Substitutions in a nanobody against a CBS domain protein

The target is a CBS domain-containing protein from Rhodospirillales. Its site combines a largely hydrophobic patch of loops and strands with an acidic helical surface.

Target sequence: MLISGVLAYKGHKIYEISPGASLREAASLLLEKNIGAVICSDGSGGIVGILSERDIARAFARMGTDMIALSVADAMSRDVVACAADDHVEEILEIMTETRCRHIPVVKDGEVLGLVSIGDLVKASKRST

The binder is a 123-residue nanobody, which starts as: QVQLVESGGGLVQAGGSLRLSCAASGRRIGRYDMAWFRQAPGKEREFVAAVYKFRDTQYADSVKGRFTISRDNAKNTVFLQMNSLKPEDTAVYYCAAHYNTLVLVTAEKAAYWGQGTQVTVSS

Numbering runs sequentially along each chain, with no antibody scheme. On the target, a loop spans Arg78 to Ala84, strands supply Val48, Pro105 and Val107, and the helical surface carries Glu91, Glu94, Ile95, Glu98 and Thr99. Every substitution is made in the binder, and each design is compared with its parent, the best design so far. All structures and outcomes here are computed, not measured.

1. Problem: Is p.Tyr99Leu predicted to improve on the parent? Solution: No, it is a large step backward. The binder's Tyr99, in CDR3, rests against target Val81, Ile95 and Thr99 and hydrogen-bonds to Glu98. With leucine, no reliable binding pose emerges. Leucine is hydrophobic but has neither ring nor hydroxyl, which suggests that a greasy side chain alone cannot stand in for tyrosine.

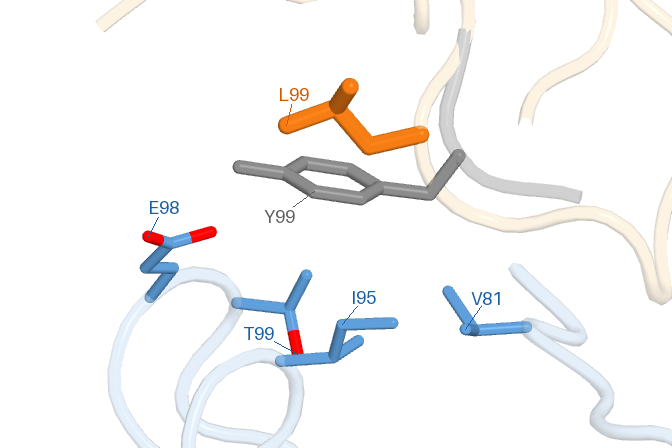
The p.Tyr99Leu variant is laid onto the parent's pose, with the old side chain gray, the new one orange, and target Val81, Ile95, Glu98 and Thr99 blue. Dashes in these pictures mark polar contacts in a single prediction; a bond that most other predictions lack is treated as absent in the text.

2. Problem: Only variants predicted to bind better are kept, so does p.Tyr99Ala with p.Asn100Phe qualify? Solution: It does not; predicted binding goes down. Binder Ala99 still touches target Val81 but loses Ile95, Thr99 and the bond to Glu98, while binder Phe100 retains the backbone hydrogen bond to target Ala82. Elsewhere, binder Tyr32 and Tyr112 gain hydrogen bonds to target Glu98, as does binder His98 to target Asp79. Binder Arg31 loses its packing against target Glu91, and binder Lys53 its salt bridge to target Asp87. The missing tyrosine is a plausible cause, but the two substitutions are not separated.

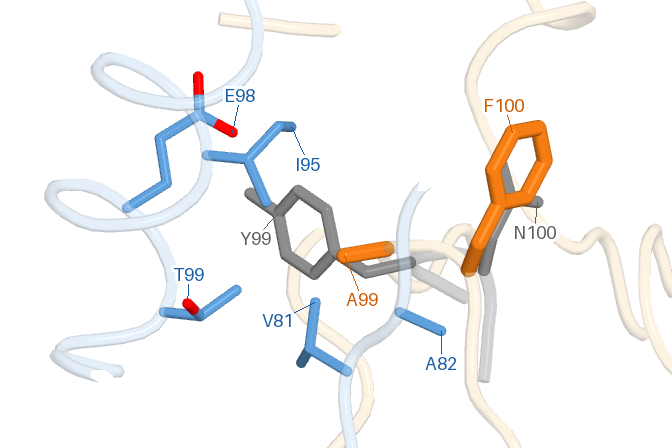
The substitutions p.Tyr99Ala and p.Asn100Phe appear with target Val81, Ala82, Ile95, Glu98 and Thr99.

3. Problem: What happens to binding when the binder carries p.Tyr99Asp? Solution: Predicted binding deteriorates sharply, and the nanobody cannot be placed with confidence. Aspartate would put a short, charged group where tyrosine meets target Val81 and Ile95, and would probably repel target Glu98, the tyrosine's hydrogen-bond partner.

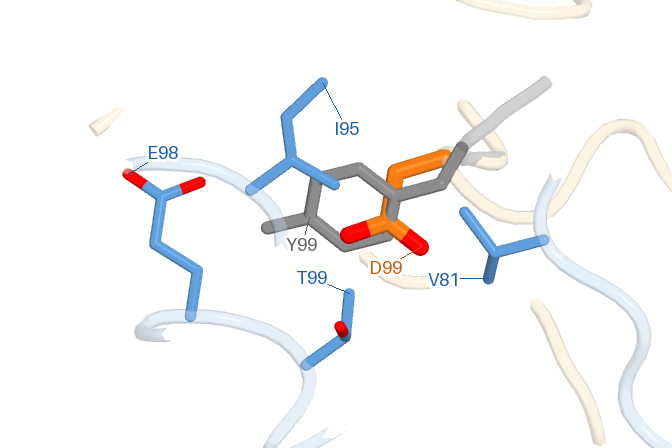
The p.Tyr99Asp variant is laid onto the parent's pose beside target Val81, Ile95, Glu98 and Thr99.

4. Problem: Would you expect p.Tyr99Gln with p.Asn100Asp to improve on the parent? Solution: No, the prediction is far worse, with no dependable pose. Glutamine can form hydrogen bonds but offers no aromatic face to target Val81 and Ile95. Aspartate could in principle keep the backbone bond to target Ala82, though it brings negative charge to an acidic site. Either substitution may contribute.

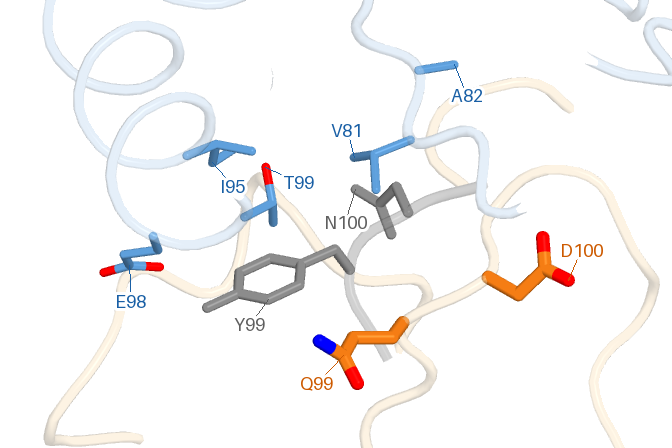
The substitutions p.Tyr99Gln and p.Asn100Asp appear with target Val81, Ala82, Ile95, Glu98 and Thr99.

5. Problem: If stronger predicted binding is the requirement, does p.Arg27Gly with p.Phe54Ile qualify? Solution: It does not; predicted binding falls steeply and the pose becomes uncertain. In the parent, Arg27 of CDR1 forms salt bridges with target Glu94 and Glu98, and Phe54 of CDR2 lies against target Ala82, Cys83, Ala84 and Val107. A charge and an aromatic ring disappear together, so we cannot divide the loss between them.

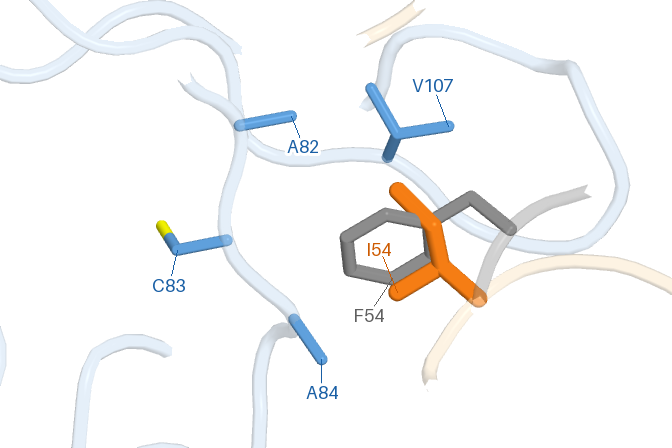
The substitution p.Phe54Ile is shown with target Ala82, Cys83, Ala84 and Val107.

6. Problem: How does binding respond to p.Phe54Arg with p.Val103Tyr? Solution: It is predicted to weaken greatly, and no convincing complex forms. Arginine brings charge to the nonpolar patch around target Ala82 and Val107, while tyrosine adds bulk where binder Val103 meets target Val80. Either could plausibly spoil the fit.

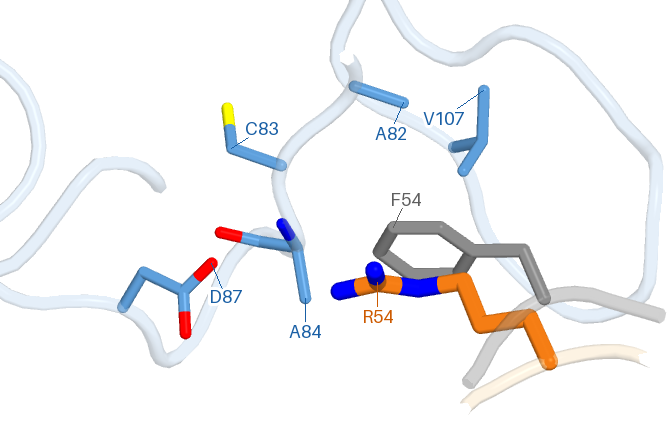
The substitution p.Phe54Arg is shown with target Ala82, Cys83, Ala84, Asp87 and Val107.

7. Problem: Is p.Tyr99Glu a predicted improvement? Solution: No, it is a major setback, leaving the pose unresolved. Glutamate reaches farther than aspartate, but the likely difficulty is the same: a carboxylate suits neither hydrophobic Val81 and Ile95 nor acidic Glu98 on the target.

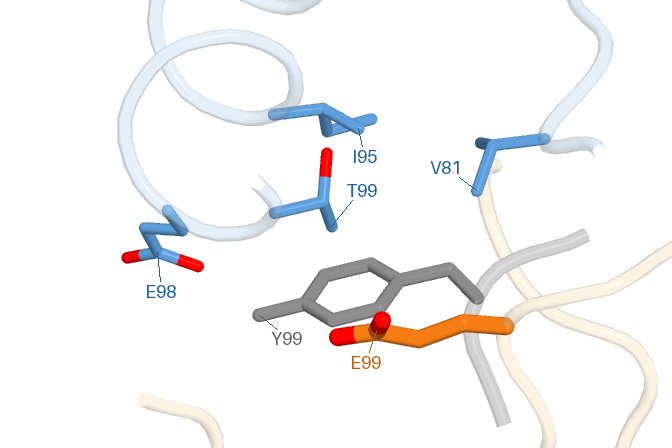
The substitution p.Tyr99Glu is shown with target Val81, Ile95, Glu98 and Thr99.

8. Problem: Does p.Phe54Leu qualify as a gain in binding? Solution: It does not; predicted binding drops a long way. Binder Leu54 keeps target Ala82 but loses Cys83, Ala84 and Val107. In CDR3, Tyr99, Leu102 and Val103 lose their packing against target Val81, Pro105 and Val80 respectively, although binder Thr101 now touches target Val80. This single substitution suggests that the broad ring both covers its own patch and helps seat the neighboring loop.

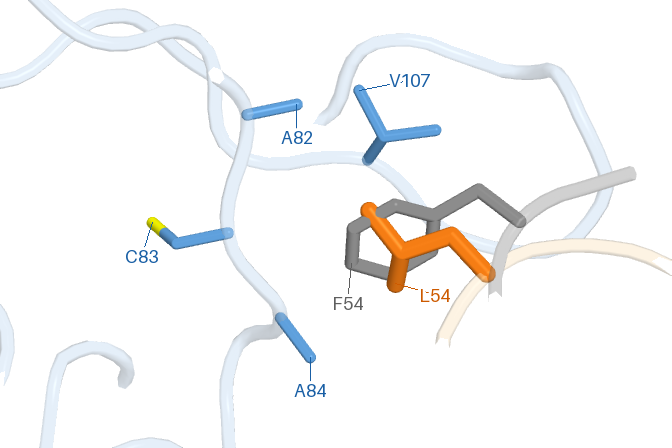
The substitution p.Phe54Leu is shown with target Ala82, Cys83, Ala84 and Val107.

9. Problem: What does p.Leu102Asp do to binding? Solution: Modelled binding deteriorates severely, with no trustworthy pose. Binder Leu102 makes a backbone hydrogen bond with target Val80 and nestles among Val80, Ala82, Pro105 and Val107. Burying aspartate there would probably strip water from a charge without offering it a partner.

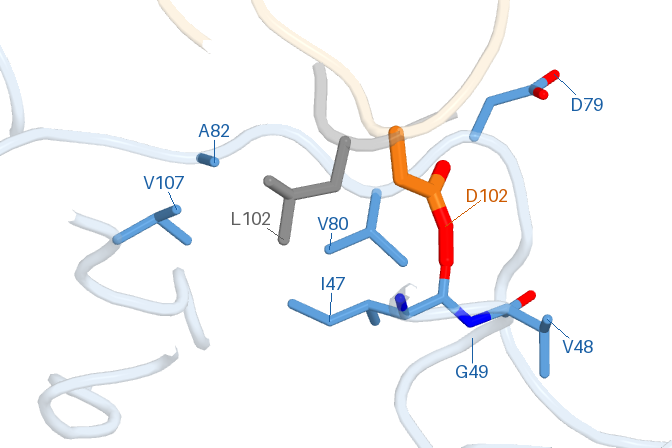
The substitution p.Leu102Asp is shown with target residues including Ile47, Val48, Val80, Ala82 and Val107.

10. Problem: Is p.Tyr99Lys expected to outdo the parent? Solution: No, it is predicted to be much worse. Lysine might pair with target Glu98, yet the binder finds no reliable placement. Opposite charge apparently cannot replace the ring's packing against target Val81, Ile95 and Thr99.

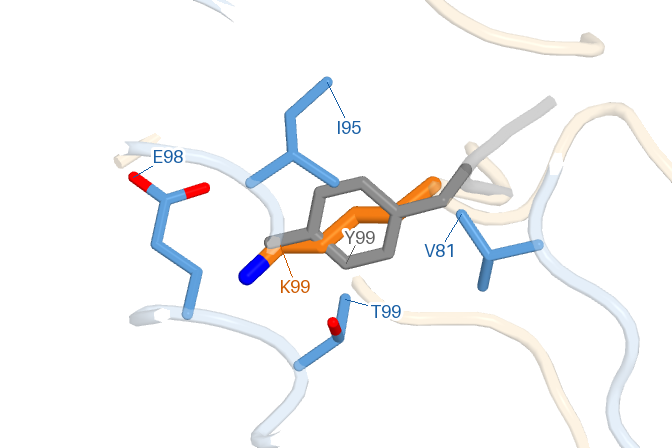
The p.Tyr99Lys variant is laid onto the parent's pose beside target Val81, Ile95, Glu98 and Thr99.

11. Problem: With room only for improvements, does p.Arg31Lys with p.Asn100Asp qualify? Solution: It does not; computed binding falls sharply and the pose is in doubt. The parent's Arg31 lies against target Glu91 and forms a salt bridge with it, and the parent's Asn100 bonds to the backbone of target Ala82. Lysine preserves charge whereas aspartate adds an acid near an acidic surface, making binder Asp100 a suspect, though this design does not isolate it.

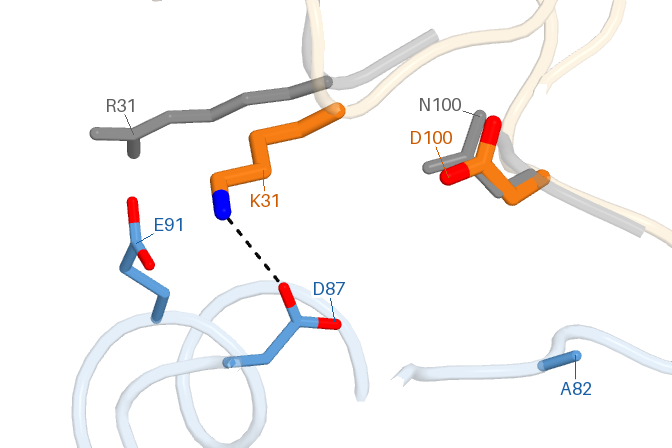
The substitutions p.Arg31Lys and p.Asn100Asp appear with target Ala82, Asp87 and Glu91.

12. Problem: What happens to binding with p.Tyr99Arg? Solution: It is predicted to deteriorate greatly, and no clear pose remains. Arginine has a flat group and could donate hydrogen bonds to target Glu98, but its length and charge seem poorly suited to the surface of target Val81 and Ile95.

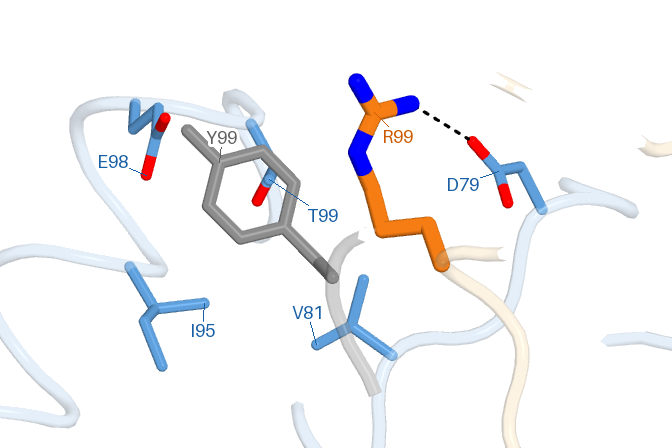
The substitution p.Tyr99Arg is shown with target Asp79, Val81, Ile95, Glu98 and Thr99.

13. Problem: Is p.Asn100His predicted to improve on the parent? Solution: Yes, it is an improvement, and it becomes the parent. Binder His100 makes the same backbone-to-backbone hydrogen bond with target Ala82 as asparagine does. Such a bond leaves some freedom in the side chain, but the contacts do not explain the gain.

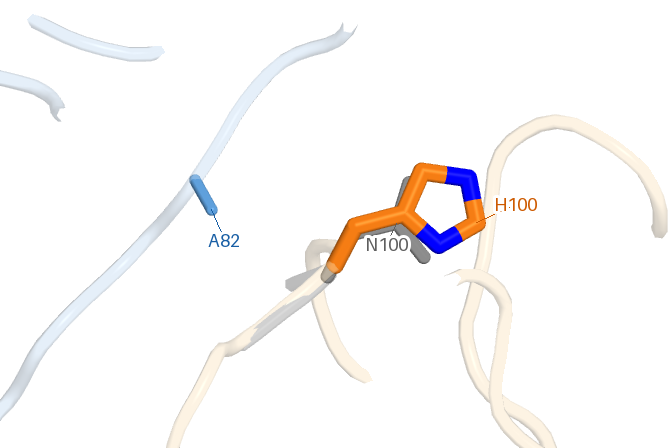
The substitution p.Asn100His is shown with target Ala82.

14. Problem: Does p.Leu104Pro with p.Lys109Gln qualify as a gain in binding? Solution: It does; predicted binding goes up, and both substitutions join His100 in the parent. Binder position 104 has no persistent target contact before or after, and binder Gln109 leans on target Asp79 as lysine does. Proline may stiffen CDR3, but the contacts show no cause, and neither substitution can take the credit alone.

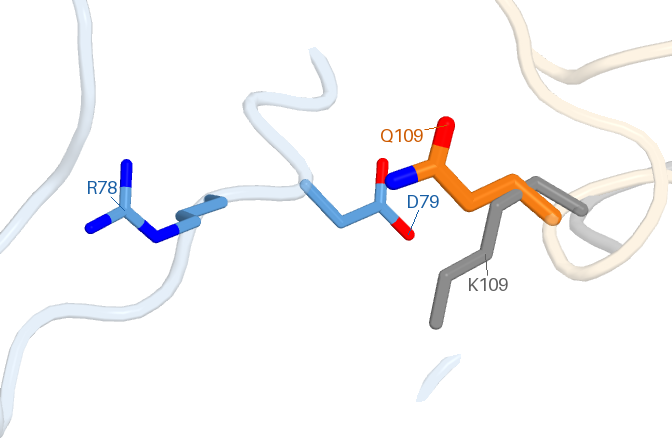
The substitution p.Lys109Gln is shown with target Arg78 and Asp79.

15. Problem: How does binding respond to p.Val103Tyr alone? Solution: Predicted binding deteriorates. Tyrosine trades valine's packing against target Val80 for hydrogen bonds to the backbone of target Ile47 and Val48. Binder Arg31 gains packing against target Glu91 and a salt bridge to Glu94, and binder Lys53 pairs with target Asp87. However, binder Leu102 loses both its backbone bond and its packing with target Val80, and binder Tyr99 its packing against target Glu98. The hold on target Val80 seems to matter more than the added polar contacts.

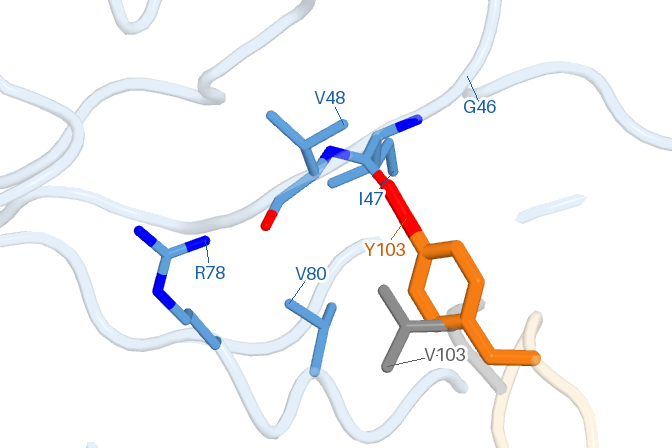
The substitution p.Val103Tyr is shown with target Gly46, Ile47, Val48, Arg78 and Val80.

16. Problem: Would you expect p.Ile29Ala to improve on the parent? Solution: Yes, the prediction is better, and Ala29 is carried forward. Neither side chain makes lasting contact with the target. Next door, however, binder Arg28 now lies against target Glu91 and forms salt bridges with Glu94 and Glu98, while binder Tyr99 loses its packing against target Glu98. The smaller residue may let CDR1 turn that arginine toward the glutamates.

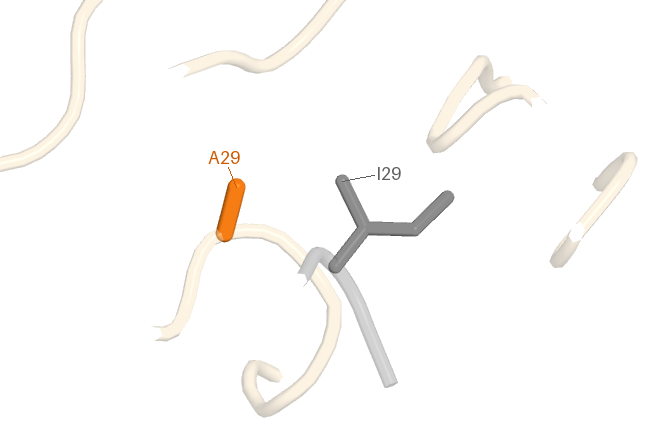
The substitution p.Ile29Ala is shown with no target residue near enough to draw.

17. Problem: If only predicted gains are kept, does p.Thr101Pro with p.Leu102Asp qualify? Solution: It does not; predicted binding drops steeply, without a credible pose. The parent's Thr101 hydrogen-bonds to the backbone of target Val80, and proline has no donor for that bond. Aspartate again replaces the leucine that meets target Val80, Ala82, Pro105 and Val107. It is very damaging alone in design 9 and may suffice here, so proline's share is unknown.

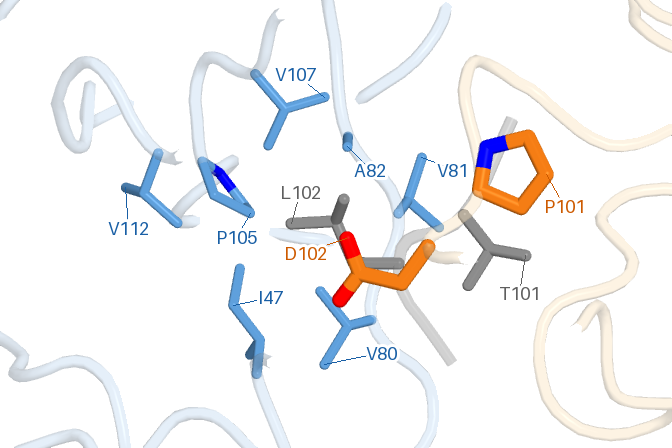
The substitutions p.Thr101Pro and p.Leu102Asp appear with target residues including Val80, Ala82, Pro105 and Val107.

18. Problem: What happens to binding with p.Arg31Lys alone? Solution: Predicted binding stays about level, and the parent keeps Arg31. Lysine preserves both the packing and the salt bridge with target Glu91, so either positive side chain seems to serve. This adds to the suspicion of binder Asp100 in design 11, although the parents differ.

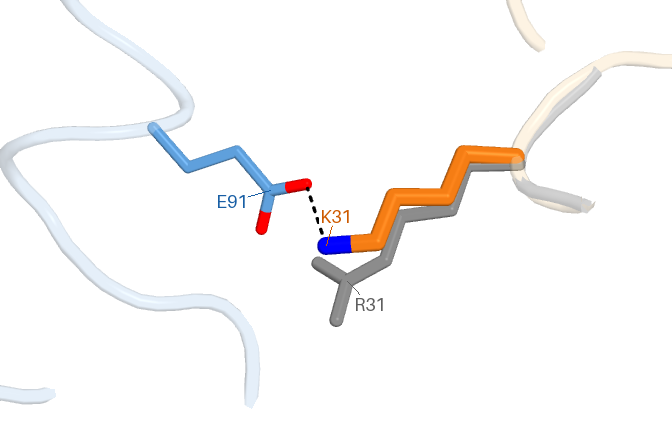
The substitution p.Arg31Lys is shown with target Glu91.

The best design overall is design 16, carrying p.Ile29Ala, p.Asn100His, p.Leu104Pro and p.Lys109Gln. It is predicted to bind far better than the start, and its interface is modelled with confidence.

Final sequence: QVQLVESGGGLVQAGGSLRLSCAASGRRAGRYDMAWFRQAPGKEREFVAAVYKFRDTQYADSVKGRFTISRDNAKNTVFLQMNSLKPEDTAVYYCAAHYHTLVPVTAEQAAYWGQGTQVTVSS

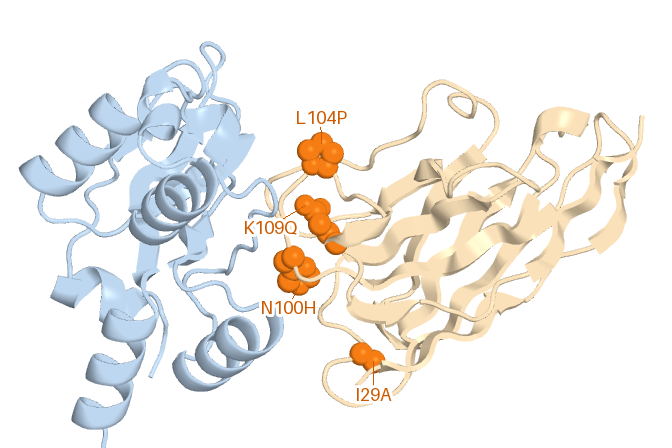
The whole final complex is shown with the target pale blue, the binder pale orange, and side chains that differ from the start as orange spheres.

What, then, does this target want from a binder? The predictions favor an interface carried by two aromatic residues and a leucine. Binder Phe54 covers target Ala82 to Ala84 and Val107. Binder Tyr99 spans target Val81, Ile95 and Thr99 while bonding to Glu98, and binder Leu102 sits among target Val80, Ala82, Pro105 and Val107. Binder His100, Thr101 and Leu102 also hydrogen-bond to the target loop's backbone, and compact binder Val103 fits against target Val48 and Val80.

Around this core, the predictions favor positive side chains at binder positions 27, 28 and 31, facing the target's glutamates, with lysine about as good as arginine at 31. The gains come from beside the main anchors: histidine at 100, a small residue at 29, and Pro104 with Gln109 as a pair. The predictions argue against replacing the binder's Phe54 or Tyr99, even with leucine, against bulky tyrosine at 103, and against acidic side chains at 99, 102 and, less certainly, 100.